The target is dynein light chain from Sordariomyceta: MPGQNEKEAVPSKDQVDAQVKSADMSDEMQQEAIEIAQEAMLKFNIEKDIAQHIKKTFDDRKGPTWHCIVGRNFGSFVTHETKHFIYFYLGHCAILLFKTQ

The starting antibody Fv, with its heavy (HC) and light (LC) chains each numbered sequentially, is: VH: EVTLKESGPALVKPTQTLTLTCTFSGFPFDKIMLLIGWIRQPPGKALEWLANIFADDFKNYNPSLKNRLTISKDTSKNQVVLTMTNMDPVDTATYYCARIYGIKDFVWGQGTMVTVSS VL: DIQMTQSPSSLSASVGDRVTITCLASEDVFIFLAWYQQKPGKAPKLLIYAASNLQSGVPSRFSGSGSGTDYTLTISSLQPEDFATYYCQQLLSGNWTFGGGTKVEIK

Predicted starting complex, target first:
Amino acid sequence: MPGQNEKEAVPSKDQVDAQVKSADMSDEMQQEAIEIAQEAMLKFNIEKDIAQHIKKTFDDRKGPTWHCIVGRNFGSFVTHETKHFIYFYLGHCAILLFKTQ
Amino acid sequence: EVTLKESGPALVKPTQTLTLTCTFSGFPFDKIMLLIGWIRQPPGKALEWLANIFADDFKNYNPSLKNRLTISKDTSKNQVVLTMTNMDPVDTATYYCARIYGIKDFVWGQGTMVTVSS
Amino acid sequence: DIQMTQSPSSLSASVGDRVTITCLASEDVFIFLAWYQQKPGKAPKLLIYAASNLQSGVPSRFSGSGSGTDYTLTISSLQPEDFATYYCQQLLSGNWTFGGGTKVEIK
């Protein structure tokens, strides 16, 4: 794709700008998380079903055990495996995704 | 180049089943954010979504059309098929298929006019 | 089922006018919203995706804004080729619904 030379101001190429609030995760895995979350929101409208889809997809692709919370307003405090944590928004939808042993 | 083309009968009698085929080219139907949908437009009226199918075979249907719709794909033929049962004159419309990647890269077919009459 | 209420249903405007079209969703669509232009006998053409992103090849006089349930398409300076019908569409949860359309006519 021509035109992607210097300022790729928007790291998400999948149409919905994600606002990453906190991450301990490789850039590639962050992009994958954002993409899978967008897919889930195209398929499901109930926050529990969105979270279930994201968690199961990551378990299948990256190995267990992943956890996902989806909502608008929540506090959280979790312990996670190093390099396996992301917290981001798609619009007003907050998504917390992390792995434990 | 991504293209889609709708095919099917131009005329259907009331109570018959309509089968429409969307033949696509220019992309493999294998990405998780890739889907093909069917939309119709009665003459002079608004667009109405019918159904869509994702590359992983996940399907969604317009709930107002109850159990009249079935969508399926045959990736070996680059086809998506819509079946609509119990056709009625109010179902007279132009039927479009469209490919969407995520929420962008929309490509629409030209549409095919289907008339439902005795 | 998410209902999309589009207003106005029609409007008349002069070349050069600023035109604003509104869509209200019955539920939050999280910016999963697209705007289309359709001319008679043609398939719809995407203008705006994800509420505010301009599709490649679409003139910059078109813009989209909004979040939650309230979304707006604006044409900053109407041109002769902009006389068409415009639709919003929500894409959330695979139960896609379209607004009723807004016909923009030249006067």

Every structure here is predicted, and every verdict on binding is computed from those models rather than measured.

Is the effect of HC I103F on affinity positive, negative, or null? Positive, by prediction. In CDR-H3, isoleucine touches target V16 and L42, while phenylalanine also reaches Q38 and M41. The larger ring probably fills this mostly nonpolar patch better. This variant becomes the template, the best design so far, on which the next round builds.

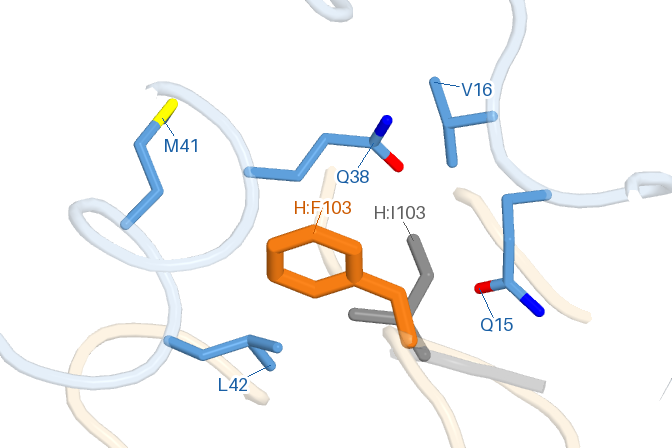
HC I103F, with the old side chain in gray, the new in orange, and target Q15, V16, Q38, M41 and L42 in blue. These views use one predicted model apiece and draw its polar contacts as dashes; the text follows the consensus of the predictions, so the two can differ.

Would you expect HC I32V to help this binder engage the target? No, modelled engagement seems unaffected. The shorter CDR-H1 side chain loses target I36 but still meets E35 and E39 on the same helix. The template keeps isoleucine.

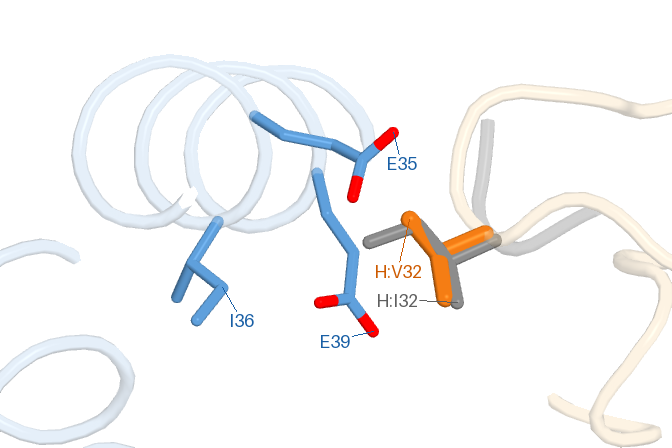
HC I32V beside target E35, I36 and E39.

Does HC I32V + LC Y49H tend to improve or spoil binding? It seems to do neither in the prediction, and the template stands. Valine now retains only target E39, and the LC framework position makes no lasting contact as tyrosine or histidine.

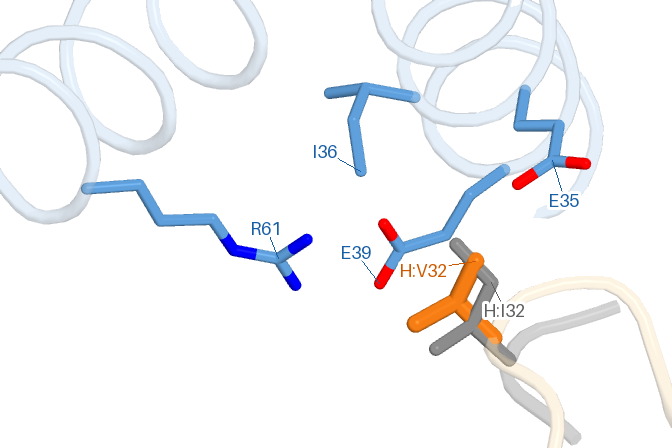
HC I32V with target E35, I36, E39 and R61.

Would LC F30D + LC S93E be a step backward? Yes, predicted binding worsens, so both are dropped. In CDR-L1, the ring lying against target E47, R72 and C93 gives way to an aspartate that hydrogen-bonds to H92 and C93. In CDR-L3, glutamate bonds to target N45 but loses serine's backbone bond to M41 and its contact with F44. This round alone cannot divide the blame.

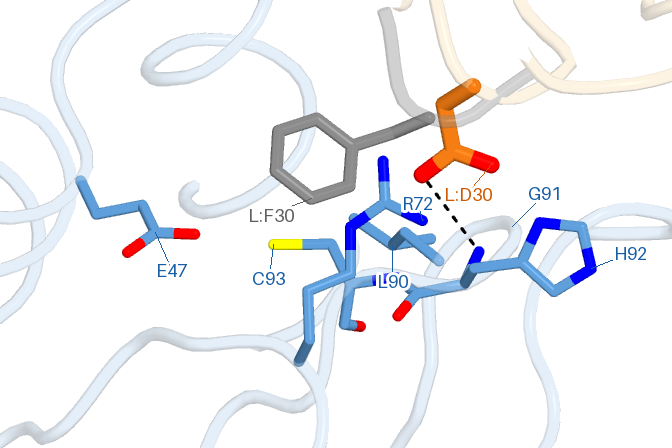
LC F30D among target E47, R72, H92 and C93.

Is the effect of HC D105E positive, negative, or null? Null, as computed. The CDR-H3 aspartate sits near the like-charged target D14, whereas glutamate has no persistent contact. Any repulsion relieved seems minor, and the template is unchanged.

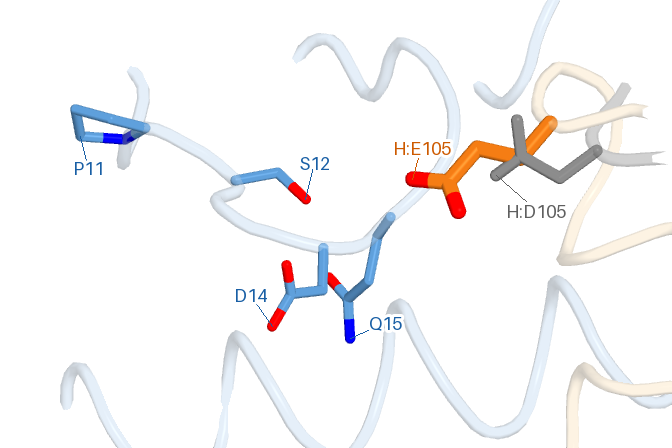
HC D105E near target D14 and Q15.

Should HC P28Y + HC Y101K help the binder engage? No, predicted engagement stays about level, and neither is kept. HC position 28, in CDR-H1, stays clear of the target. In CDR-H3, lysine forms a salt bridge with target D14 where tyrosine has no stable partner in this comparison, so a new charge pair need not bring a gain.

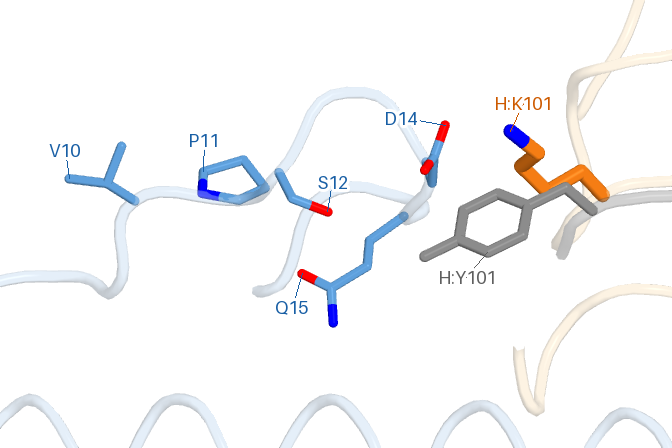
HC Y101K near target P11, S12, D14 and Q15.

Can you tell whether HC G102D tends to improve or spoil binding? It is predicted to spoil it, so glycine stays. This CDR-H3 glycine only grazes target L42, while aspartate touches V16 and hydrogen-bonds to Q38. The added contacts do not explain the loss; perhaps burying a charge is costly, or the loop needs glycine's flexibility.

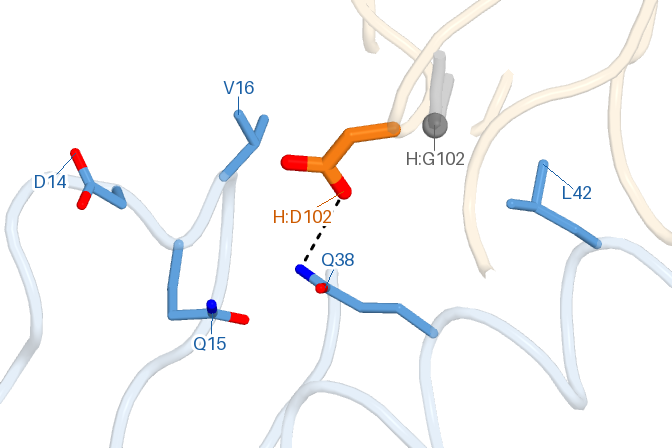
HC G102D with target V16, Q38 and L42.

Would HC M33L be a step backward? No, a predicted step forward, and it joins the template. Methionine in CDR-H1 touches target Q38 and L42, whereas leucine lies along E35, Q38 and E39. The shorter side chain may settle more easily against this helix.

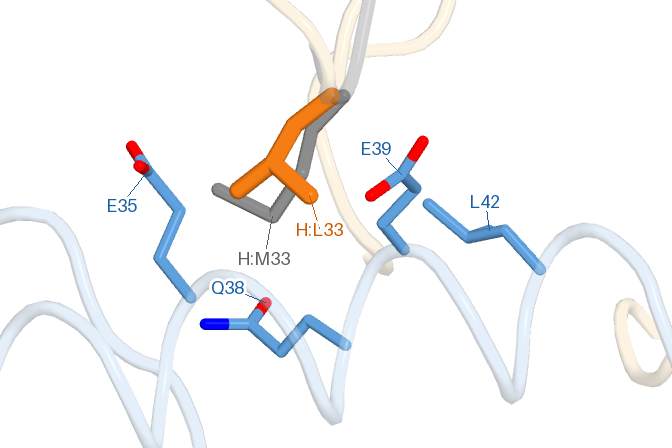
HC M33L against target E35, Q38, E39 and L42.

Is the effect of LC G94L + LC N95P on affinity positive, negative, or null? Positive in the model, and both enter the template. LC position 94 trades a backbone hydrogen bond with target L42 for one with N45, while position 95 makes no lasting contact before or after. Elsewhere, HC N60 gains a bond to the backbone of target K43 and LC W96 meets target L42, although losses include the salt bridge from LC D28 to target R72. Removing glycine and adding proline may stiffen CDR-L3 in a useful shape, but neither can be credited alone.

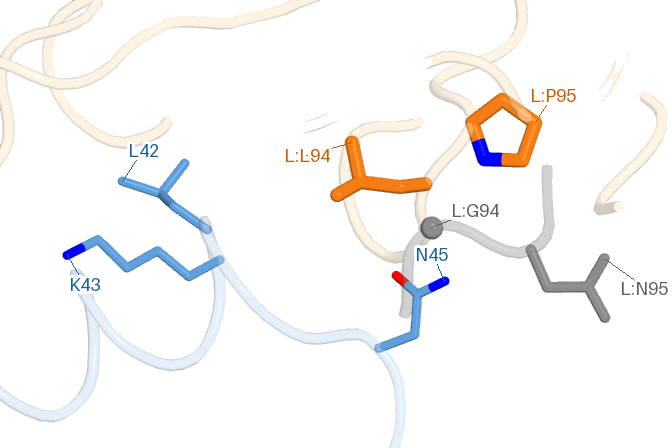
LC G94L + LC N95P beside target L42, K43 and N45.

Would you expect HC K31E + HC L33A to help? No, computed engagement is much the same, and the template holds. In CDR-H1, position 31 stays off the target with either charge. Alanine gives up target E35, keeps Q38 and E39, and adds a hydrogen bond from its backbone to E39.

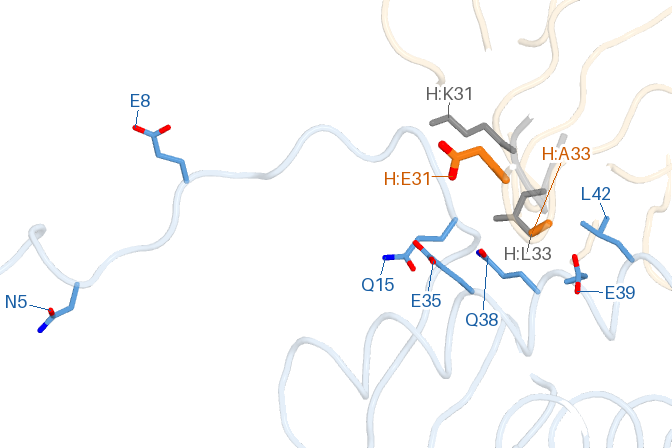
HC K31E + HC L33A with target E35, Q38, E39 and L42.

Does HC L33A + LC I31N tend to improve or spoil binding? It tends to improve predicted binding, and the pair is carried forward. Alanine again bonds through its backbone to target E39, while HC I32, L35 and F54 gain contacts along that helix. In CDR-L1, asparagine gives up isoleucine's contacts with target G91 and H92. Since alanine brings no gain alongside HC K31E, the accompanying substitution seems to matter, though the contacts do not show why.

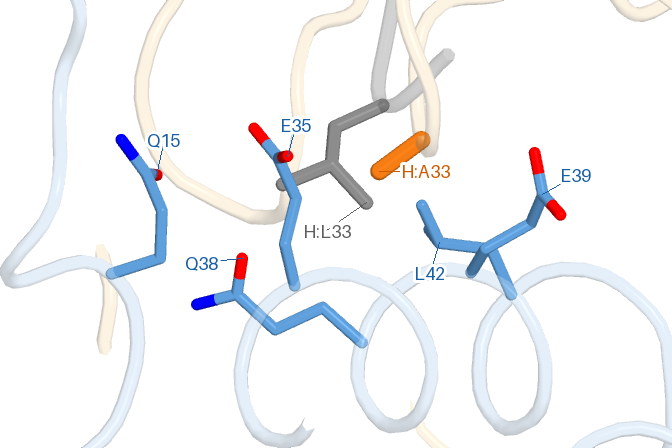
HC L33A against target E35, Q38, E39 and L42.

Would HC F54P + LC Y49F set this binder back? Yes, modelled binding worsens, and the pair is discarded. The CDR-H2 phenylalanine spans target E39, L42 and K43, but proline reaches only K43, and HC Y101 loses its hydrogen bond to target E35. The LC framework position remains out of contact, making proline the likelier cause.

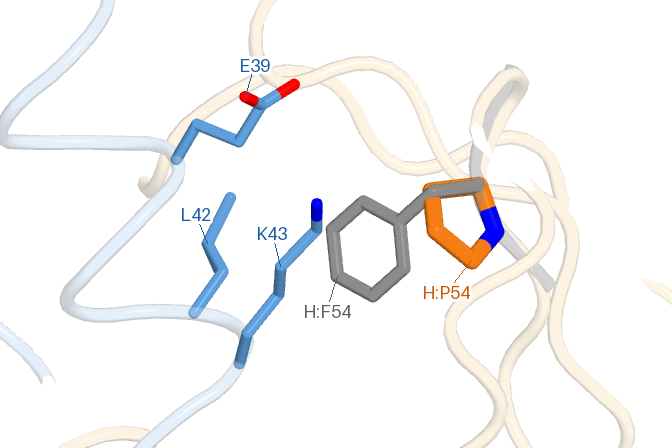
HC F54P beside target E39, L42 and K43.

Is the effect of HC F27W + LC L94T positive, negative, or null? Negative, by prediction, so neither is adopted. Threonine keeps leucine's backbone bond to target N45 and adds a side-chain bond, while HC position 27 in CDR-H1 stays away from the target. The contacts leave this decline unexplained.

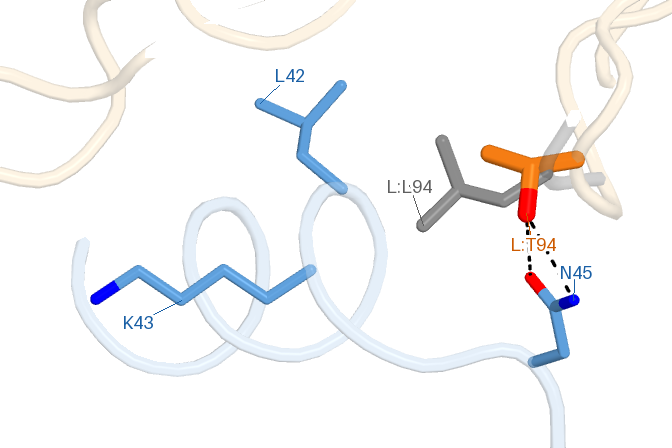
LC L94T near target L42, K43 and N45.

Would HC I32V help the present template engage the target? No, predicted engagement seems unaffected, and isoleucine remains. Both side chains touch target E35, I36 and E39 here, suggesting that isoleucine's extra carbon contributes little.

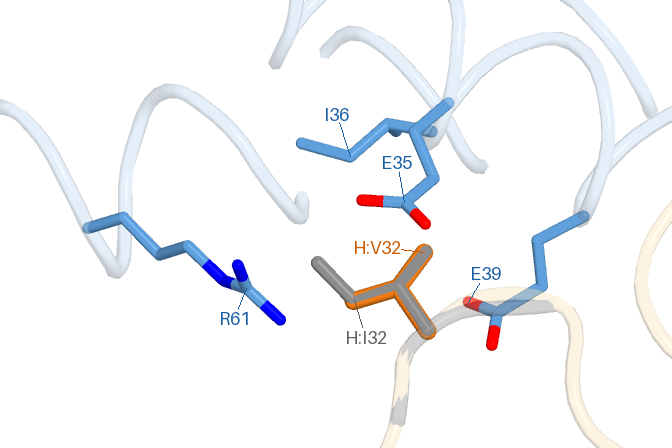
HC I32V alongside target E35, I36, E39 and R61.

Would you say HC P28S + LC F30D improves or spoils binding? It seems to do neither in the model, so the template stays. HC position 28 is still out of contact. The LC aspartate gives up the ring's contact with target R72 but touches G91 and hydrogen-bonds to H92, possibly an even trade. This points toward LC S93E as the trouble in the fourth round, although the template has since changed.

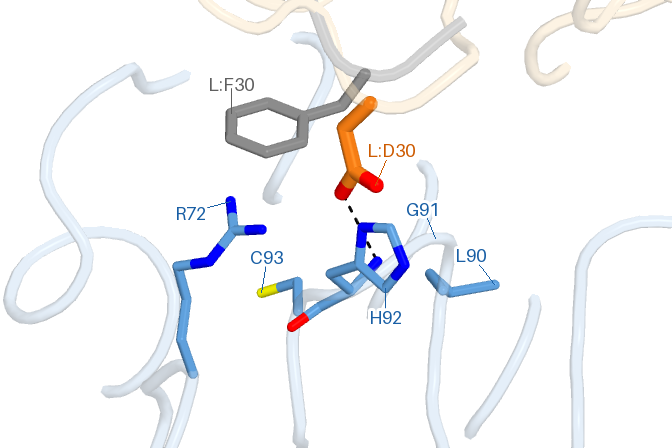
LC F30D with target R72, G91 and H92.

Would HC F54W + LC W96M be a step backward? Yes, computed binding worsens, and both are left out. Tryptophan preserves phenylalanine's contacts with target E39, L42 and K43. However, the CDR-L3 methionine only brushes target L42, which LC W96 rests against, and HC L35 loses that residue too. Poorer cover of target L42 is a plausible cause, though the bulkier HC ring may contribute.

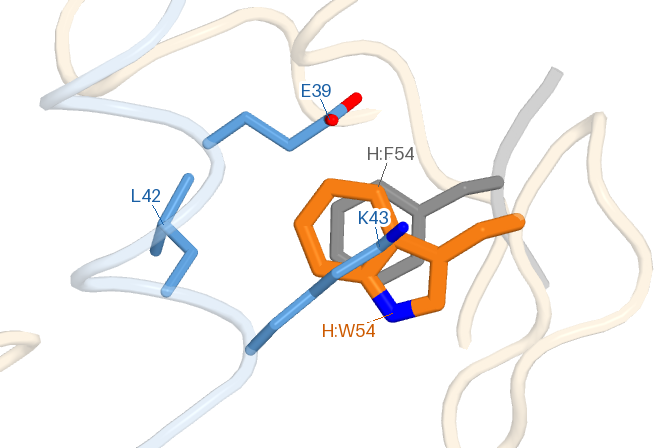
HC F54W against target E39, L42 and K43.

Is the effect of HC F54Q on affinity positive, negative, or null? Strongly negative, as predicted, so phenylalanine stays. Glutamine keeps target K43 but loses E39 and L42, the binder shifts position, and the backbone bond from HC A33 to target E39 disappears. This lone substitution suggests that the ring anchors the binder on the helix.

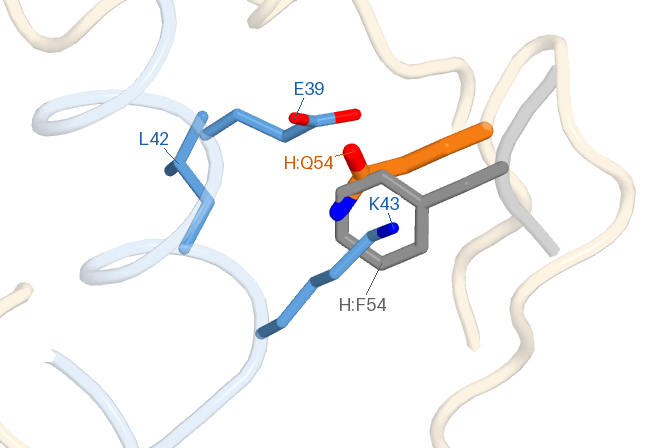
HC F54Q with target E39, L42 and K43.

The best design is the template from the eleventh round, predicted to bind far better than the start and with a confidently modelled interface. It carries HC M33A + HC I103F + LC I31N + LC G94L + LC N95P: VH: EVTLKESGPALVKPTQTLTLTCTFSGFPFDKIALLIGWIRQPPGKALEWLANIFADDFKNYNPSLKNRLTISKDTSKNQVVLTMTNMDPVDTATYYCARIYGFKDFVWGQGTMVTVSS VL: DIQMTQSPSSLSASVGDRVTITCLASEDVFNFLAWYQQKPGKAPKLLIYAASNLQSGVPSRFSGSGSGTDYTLTISSLQPEDFATYYCQQLLSLPWTFGGGTKVEIK

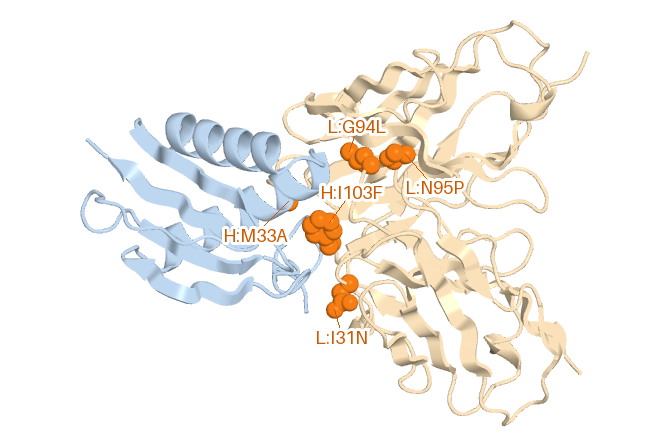
The final complex, with the target in pale blue, the binder in pale orange, and side chains that differ from the start as orange spheres.

The predictions favor a binder that covers the target helix from E35 to K43 with nonpolar side chains, especially around L42. That means phenylalanine at HC 54 and HC 103, supported by HC L35 and LC W96, with LC F32 against target M41. HC 32 accepts isoleucine or valine. At HC 33, leucine is favored over methionine, and alanine does better still when paired with LC I31N.

Around this core, the favored model has a salt bridge from HC D56 to target K43, and hydrogen bonds from HC Y101 to target E35 and from HC N60 to the backbone of target K43. In CDR-L3, the predictions favor LC S93, L94 and P95 together, with the loop hydrogen-bonding to target N45. They argue against glutamine at HC 54 and aspartate at HC 102, and less certainly against proline at HC 54, glutamate at LC 93 and substitutions that uncover target L42. An extra hydrogen bond or salt bridge is not enough, by itself, to raise predicted affinity.